Design review: an 80-residue minibinder against a DUF4189 domain-containing protein

The target is a DUF4189 domain-containing protein, and the sequence used here may be one domain of it.

Target sequence: MQKTILTLFLLSFMNIAVAEEGCPAGQIPAQAGGGPASCGPIPQGYYKNNSPRPTGKWIKTWGAIALGTIDGVPNYGVPTGLPSEASAKKEAIARCTKLGADNCHVVATYRNQCTAIGEPQSNGRPNPDGYVQFARQPGKENAIKESLESCERRNPTMQCKVIYSACSEPIFQGF

Starting binder sequence: DDEDKKKFDEFTFDLFDQLEDDLGIVLPISQKEILFEWLKKQASLYDSPLEFVEKSKDSEEFKQEFYSYFLKNLPPPDYQ

Modelled complex:
């Protein structure tokens, strides 16, 4: 009996992830965040005992969070979907620096998992006396929940808000 | 509590790595989410996440149950 190949399933602080649905039929977006032309076929090896020859491989991708400040207010560089930890760290610092933030440094990296930032706020703005919390979890909703709960535990007198969440999806790399 | 959560998360990531290595696959995030929810349900049967980890980490019966859940309820592995 032939097993059915699973089909693709059929996707900002400003308008970050709105343009994900550009893939041709029979392909799916290959990375989170919708990089240009990031489509790939349904993964090879899905039926490993019955696959005649792989046409590529799935690669885990990296994200990172860099933290800096502008006049004491935290600012972040938050790339995801990158091919290495080193490139994710470098891009995180670059984006943080481009905002004009001082002392940009990496506070988290993650691979084939999800992250969120729980930010302690007062009057709808970051409170510089608070402790920002970063979570890494297998799923996005889990990362959101964990970062919020950790932020509330660490900042019991402030209003915590999840200001960012993302996942670093694997991508398909053709041979 | 924070240490218990940390040990549960470490166990989860180690278990996912072991599954990926044994089957020659890369788990997409959507499958990790499903497996993580299943693991949280198993852990809720214990007095604490730490107790769950300590009793499960060396249990061949638990490992077989986890692998069987994956193979029965999720698509076959996507990767080599």
């Amino acid at each position: 009996m032939q097993k059915t190949i699973l089909t693709l399933f059929l996707l900002s602080f400003m308008n970050i992830a709105v343009a994900e649905e550009g893939c041709p039929a029979g392909q799916i977006p290959a990375q989170a965040g919708g990089g240009p032309a990031s489509c790939g076929p349904i993964p090879q090896g899905y039926y490993k005992n019955n696959s005649p020859r792989p046409t590529g491989k799935w690669i885990k991708t990296w994200g990172a969070i860099a933290l800096g400040t502008i006049d004491g207010v935290p600012n972040y560089g938050v790339p995801t979907g990158l091919p290495s930890e080193a490139s994710a760290k470098k891009e995180a610092i670059a984006r943080c620096t481009k905002l004009g933030a001082d002392n940009c440094h990496v506070v988290a990296t993650y691979r084939n998992q999800c992250t969120a930032i729980g930010e302690p706020q007062s009057n709808g703005r970051p409170n510089p006396d608070g402790y920002v919390q970063f979570a890494r979890q297998p799923g996005k909703e889990n990362a959101i929940k964990e970062s919020l709960e950790s932020c509330e535990r660490r900042n019991p007198t402030m209003q915590c808000k999840v200001i960012y969440s993302a996942c670093s999806e694997p991508i398909f790399q053709g041979f | 509590d924070d240490e218990d959560k940390k040990k549960f998360d470490e166990f989860t990531f180690d278990l996912f790595d072991q599954l990926e290595d044994d089957l020659g696959i890369v788990l997409p995030i959507s499958q990790k989410e499903i497996l993580f929810e299943w693991l949280k349900k198993q852990a809720s049967l214990y007095d604490s996440p730490l107790e769950f980890v300590e009793k499960s980490k060396d249990s061949e019966e638990f490992k077989q149950e986890f692998y069987s859940y994956f193979l029965k309820n999720l698509p076959p592995p996507d990767y080599q």

Both the structures and the effects described below are computed, with each effect judged from the predicted binding interface; nothing here has been measured.

The first mutant carries three mutations, E20D, K32M and P75N. In the starting binder, Glu20 on the first helix forms a salt bridge with the target's Lys60, and Lys32 on the second helix uses its side chain to hydrogen-bond to the backbone of the target's Asn112. Pro75, in the C-terminal loop, has no steady contact. Scoring of the triple mutant against the target places it far below the working design in predicted binding, so the starting binder carries on. The model gives no placement reliable enough to read new contacts from. One plausible factor is that methionine cannot replace lysine's polar hydrogen bond, but the three mutations are not separated.

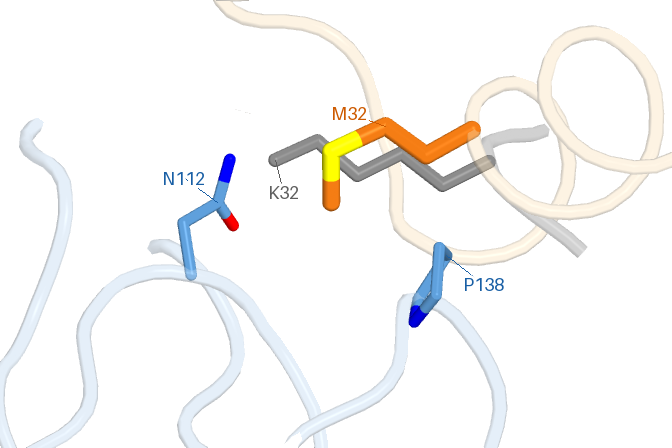
Close-up of K32M, with the old side chain in gray, the new one in orange and target residues Asn112 and Pro138 in blue. These views use one predicted model apiece and draw its polar contacts as dashes; the text goes by what most predictions agree on, which may be fewer bonds.

The second mutant is E33F, on the binder's second helix. Glu33 lies against the target's Gly139 and its side chain hydrogen-bonds to the backbone of the target's Lys140. In the E33F variant, the binder's predicted hold on the target is weaker, and the working design is unchanged. Phe33 still touches Gly139 and now reaches Asn142, while the binder shifts and its Pro77 meets the target's Tyr47. The likely cost is the polar bond to Lys140, which a phenylalanine side chain cannot make.

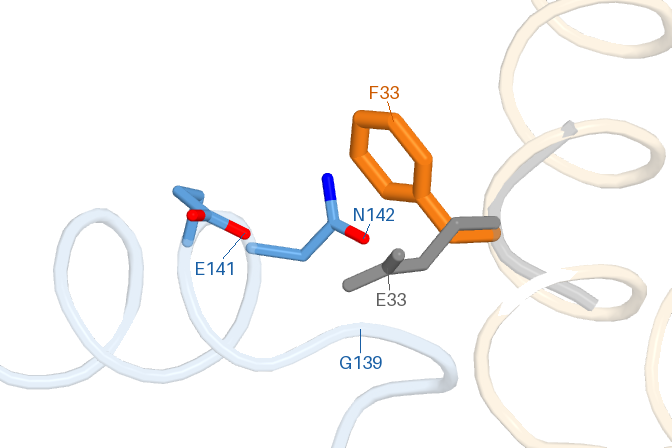
Close-up of E33F, with the old binder laid onto the new pose and target residues Gly139, Glu141 and Asn142 drawn.

Next comes L23P, near the end of the binder's first helix. Leu23 only grazes the target's Lys48. What L23P does to predicted binding is weaken it severely, and the mutation is not kept. No dependable pose emerges. So small a contact can hardly account for the drop; more likely, proline disturbs the helix that carries several of the binder's contact residues.

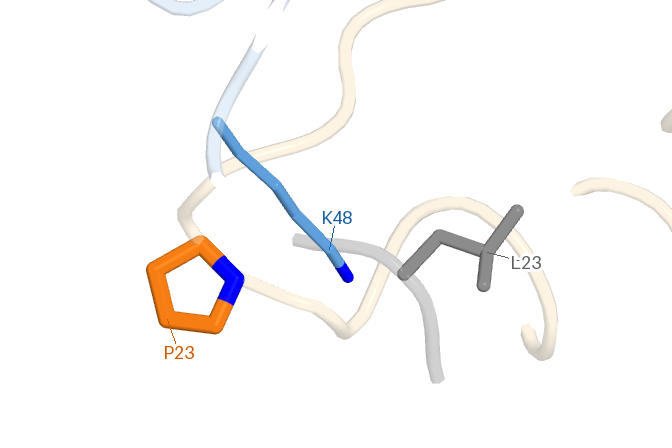
Close-up of L23P, with the variant laid onto the earlier design's pose and target residue Lys48 drawn.

The fourth mutant is F16V. Phe16, on the first helix, rests its aromatic ring against the target's Pro138. The entry for F16V lists its effect on predicted binding as strongly unfavorable, so Phe16 stays. The model cannot place this variant with confidence. Valine is also hydrophobic, but it is smaller and has no ring, so it probably covers Pro138 less well.

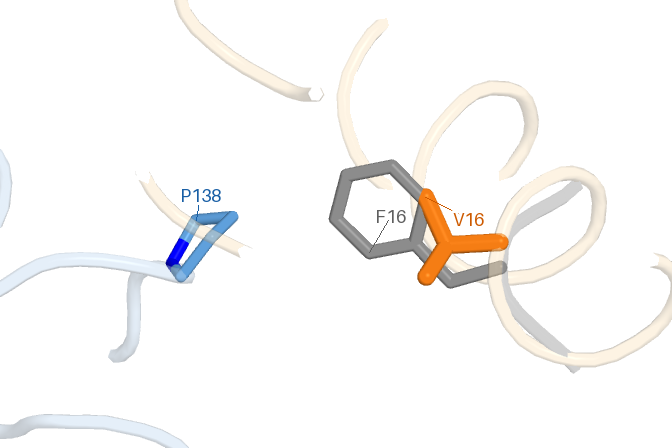
Close-up of F16V, with the variant laid onto the earlier design's pose and target residue Pro138 drawn.

The fifth mutant combines F16Y, F36Y and K40V. Phe16 covers the target's Pro138; Phe36, on the second helix, covers Pro138 and Asn142; Lys40, one turn further along, comes only lightly near Asn142. Scoring of this combination against the target places it far below the working design in predicted binding, and none of the three is carried forward. Again there is no trustworthy pose. The two tyrosines add hydroxyl groups to greasy contacts and valine removes a positive charge, but this mutant alone cannot say which change matters.

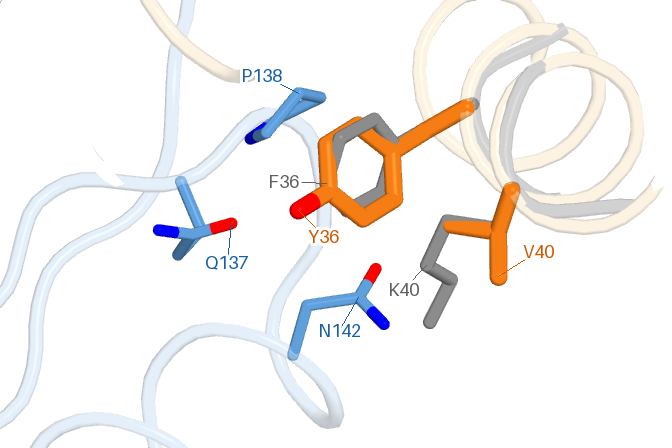
Close-up of F36Y and K40V, with the variant laid onto the earlier design's pose and target residues Gln137, Pro138 and Asn142 drawn.

E37D shortens an acidic side chain on the second helix. Glu37 hydrogen-bonds to the target's Asn142. In the E37D variant, the binder's predicted hold on the target is essentially unchanged, and the working design keeps Glu37. Asp37 makes the same bond. The pose shifts: the binder's Asp22 gains a backbone-to-backbone hydrogen bond with the target's Gly45, Phe36 reaches Gln137 and Phe70 reaches Tyr47, while Pro76 leaves Tyr46. Keeping both the acid and its bond probably explains the small effect.

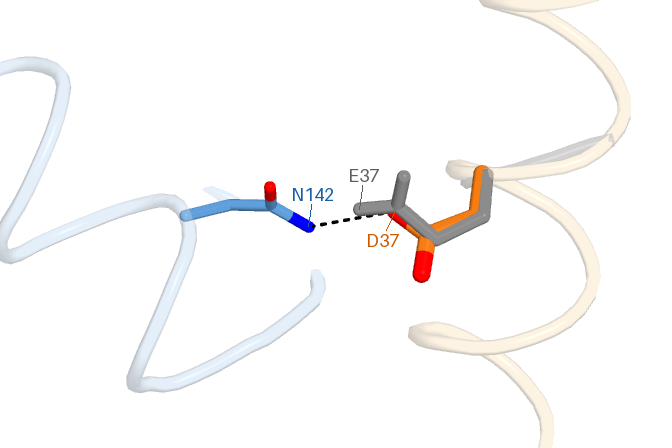
Close-up of E37D, with the old binder laid onto the new pose and target residue Asn142 drawn.

F36W tests a larger aromatic residue on the second helix, where Phe36 sits against the target's Pro138 and Asn142. What F36W does to predicted binding is weaken it, and Phe36 remains. The modelled pose is too uncertain to give new contacts. Tryptophan keeps the aromatic character, so its extra bulk is the likelier difficulty.

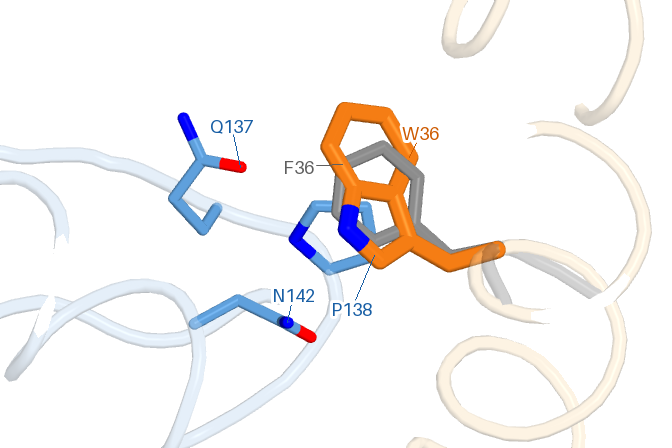
Close-up of F36W, with the variant laid onto the earlier design's pose and target residues Gln137, Pro138 and Asn142 drawn.

F36Y now appears by itself, starting from the same Phe36 contacts with the target's Pro138 and Asn142. The entry for F36Y lists its effect on predicted binding as null, and phenylalanine is retained. Tyr36 keeps both contacts and adds a hydrogen bond to the target's Gln137. As the pose shifts, the binder's Phe13 leaves Gln113 and Pro76 leaves Tyr46, which may offset that gain. The result also suggests that F36Y alone does not account for the collapse of the earlier triple mutant.

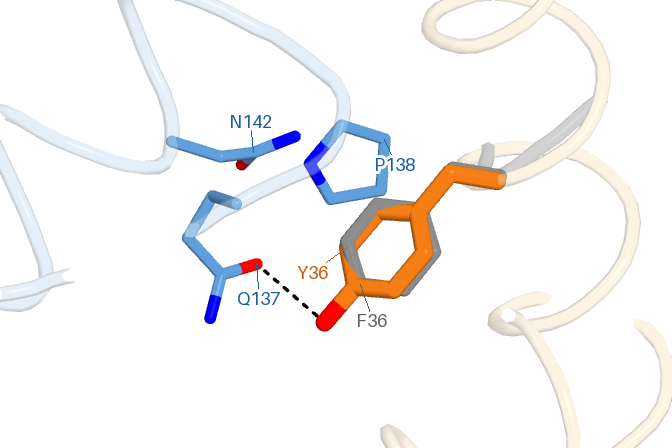
Close-up of F36Y, with the old binder laid onto the new pose and target residues Gln137, Pro138 and Asn142 drawn.

I29K changes the start of the second helix. Ile29 has one of the broadest contacts in the design, touching the target's Asn112, Gln113, Cys114, Cys167 and Glu169. Scoring of I29K against the target places it below the working design in predicted binding, so Ile29 stays. No confident placement is available for Lys29. A charged side chain is probably a poor replacement for a compact hydrophobic one in so enclosed a set of contacts, even with Glu169 nearby.

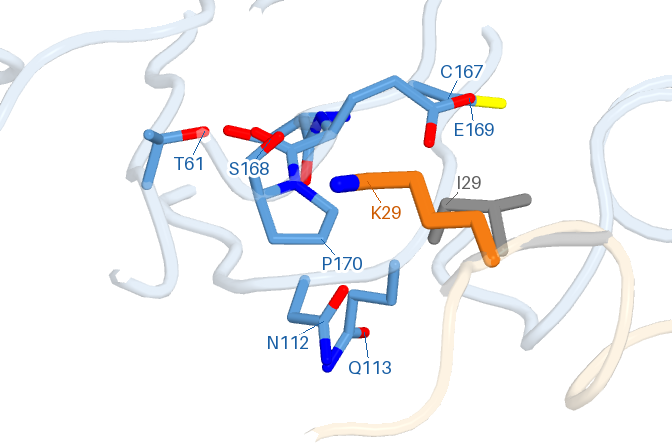
Close-up of I29K, with the variant laid onto the earlier design's pose and target residues Thr61, Asn112, Gln113, Cys167, Ser168, Glu169 and Pro170 drawn.

Another triple mutant joins E20Y, K40H and P77I. Glu20 holds its salt bridge with the target's Lys60, Lys40 lies lightly near Asn142, and Pro77, in the C-terminal loop, has no steady contact. In this variant, the binder's predicted hold on the target is far weaker, and the working design stands. The pose is unreliable. Tyrosine has no negative charge with which to answer Lys60, a likely contributor, though the other two mutations cannot be excluded.

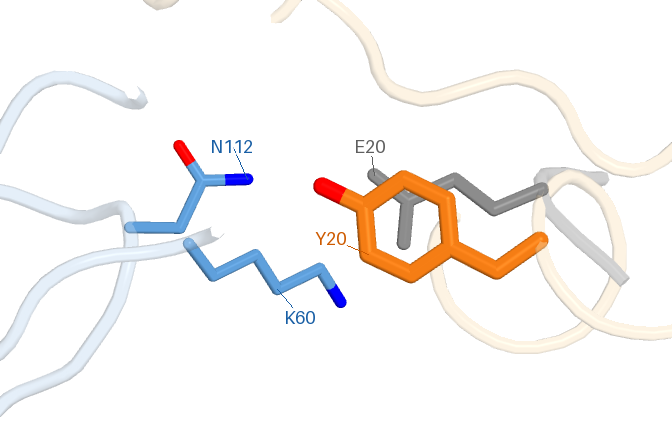
Close-up of E20Y, with the variant laid onto the earlier design's pose and target residues Lys60 and Asn112 drawn.

L23D returns to the position that grazes the target's Lys48. What L23D does to predicted binding is weaken it, and Leu23 is kept. Asp23 makes no steady contact. Elsewhere the binder's Asp17 and Asp21 gain salt bridges with the target's Arg111 and Lys60, and Glu20 lies against Lys60. In exchange, Phe13 leaves Gln113, Glu33 loses its bond to the Lys140 backbone and Pro76 leaves Tyr46. The new charge pairs apparently do not repay those losses.

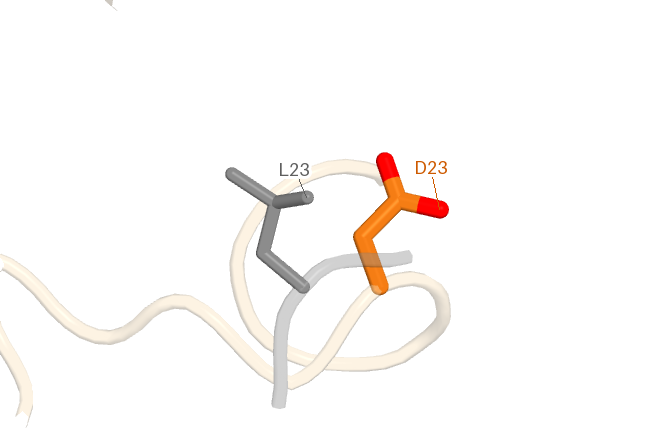
Close-up of L23D, with the old binder laid onto the new pose and no target residue close enough to be drawn.

P75M replaces a proline in the C-terminal loop that has no steady contact with the target. The entry for P75M lists its effect on predicted binding as favorable, and the mutation joins the working design. The pose shifts and Met75 now lies against the target's Tyr47. A long, flexible hydrophobic side chain probably suits that aromatic surface better than the proline did.

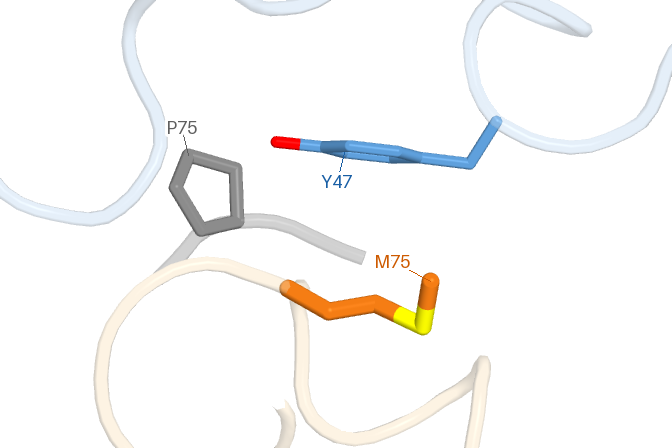
Close-up of P75M, with the old binder laid onto the new pose and target residue Tyr47 drawn.

K32Q is built on the design containing Met75. Lys32 hydrogen-bonds through its side chain to the backbone of the target's Asn112. Scoring of K32Q against the target places it above the working design in predicted binding, and Gln32 is carried forward. It keeps the Asn112 bond and also touches Pro138. Nearby, the binder's Lys40 gains a hydrogen bond to the target's Asn142 while Glu37 loses its own. Glutamine seems to suit this spot because it stays polar without carrying a charge.

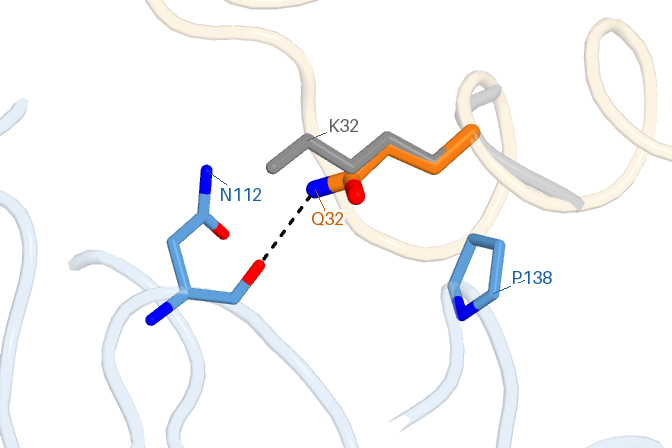
Close-up of K32Q, with the old binder laid onto the new pose and target residues Asn112 and Pro138 drawn.

I29H tests another polar side chain where Ile29 touches the target's Asn112, Gln113, Cys114, Cys167 and Glu169. In the I29H variant, the binder's predicted hold on the target is far weaker, and isoleucine stays. His29 keeps all of those contacts except Glu169 and hydrogen-bonds to the backbone of Ser168, while Lys40 loses its bond to Asn142. The contacts alone do not explain so large a drop; a polar ring may simply sit poorly in this mostly buried spot.

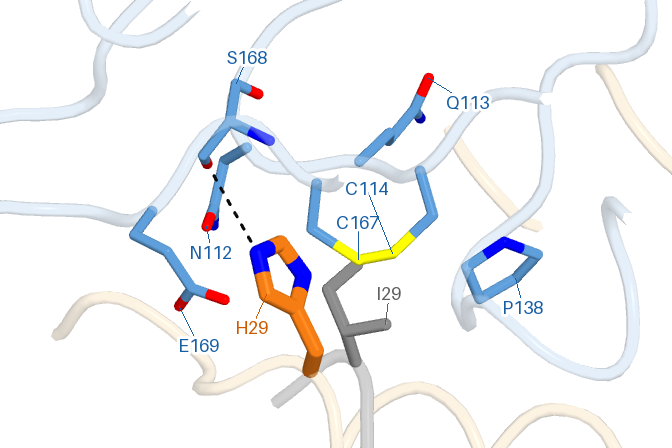
Close-up of I29H, with target residues Asn112, Gln113, Cys114, Pro138, Cys167, Ser168 and Glu169 drawn.

Q64N lies on the fourth helix, where Gln64 has no steady contact with the target. What Q64N does to predicted binding is leave it about as it was, and Gln64 is retained. The pose shifts and Asn64 touches the target's Ala25. One contact between a small polar side chain and an alanine probably adds little.

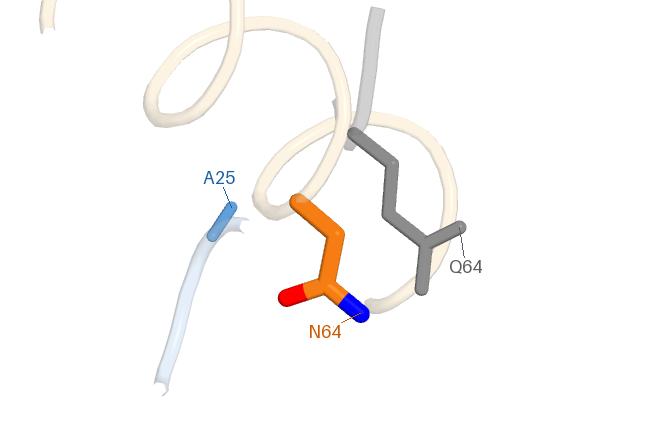
Close-up of Q64N, with target residue Ala25 drawn.

The last mutant combines F13N, P28L and L74A. In the working design, Phe13 on the first helix covers the target's Gln113, Arg136, Gln137 and Pro138; Pro28, in the loop before the second helix, and Leu74, on the fourth helix, have no steady contact. The entry for this combination lists its effect on predicted binding as favorable, and all three mutations are adopted. Asn13 hydrogen-bonds to Gln113, Leu28 lies against Trp58, and Ala74 still touches nothing, while Gln32 leaves Pro138. The new hydrophobic contact with Trp58 is a reasonable source of the gain, but the mutations are not tested apart.

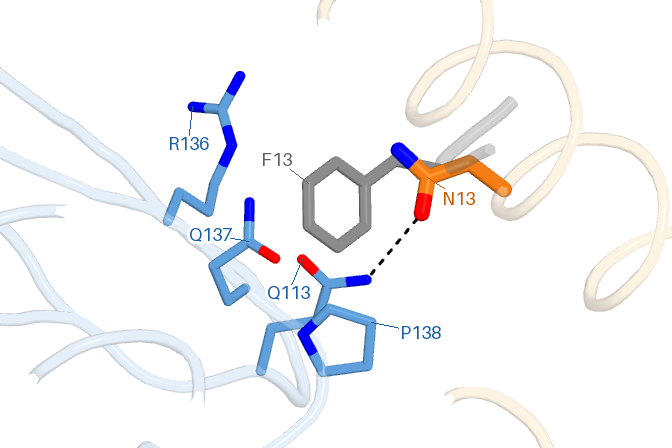
Close-up of F13N, with target residues Gln113, Arg136, Gln137 and Pro138 drawn.

This triple mutant is the best design overall, predicted to bind far better than the starting binder. It carries F13N, P28L, K32Q, L74A and P75M.

Final binder sequence: DDEDKKKFDEFTNDLFDQLEDDLGIVLLISQQEILFEWLKKQASLYDSPLEFVEKSKDSEEFKQEFYSYFLKNAMPPDYQ

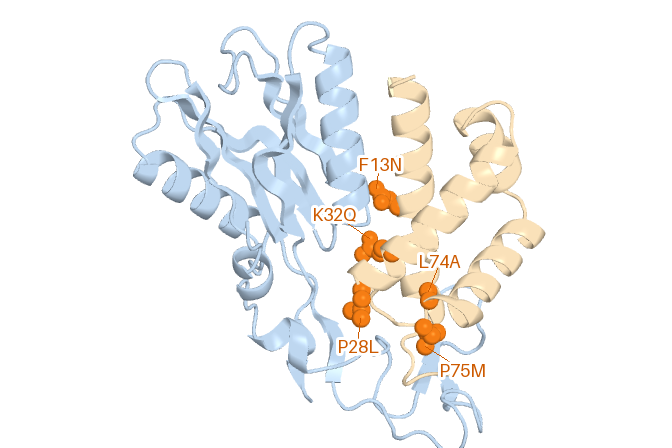
The whole final complex, with the target in pale blue, the binder in pale orange and the side chains that differ from the start shown as orange spheres.

For this target, the predictions favor a binder whose second helix starts with a compact hydrophobic residue. Ile29 fills that role against Asn112, Gln113, Cys114, Cys167 and Glu169, and both lysine and histidine are predicted to be worse there. At position 32, an uncharged polar side chain that can reach the Asn112 backbone looks best. Position 36 wants a phenylalanine or tyrosine against Pro138 and Asn142, but not the bulkier tryptophan. Position 33 favors glutamate over phenylalanine, and position 37 accepts either acid.

On the first helix, Phe16 against Pro138 is worth keeping: valine is predicted to be much worse, while tyrosine was tried only alongside other mutations. An acid at position 20 suits Lys60, although both changes there came in combinations, so its own weight is unsettled. Position 23 is best left as leucine, with proline especially to be avoided. Asn13 and Leu28 are promising partners for Gln113 and Trp58, but their separate values are unknown. Met75 is favored by its own test, yet its contact with Tyr47 is not among those listed for the final complex, so that contact may not be the whole reason.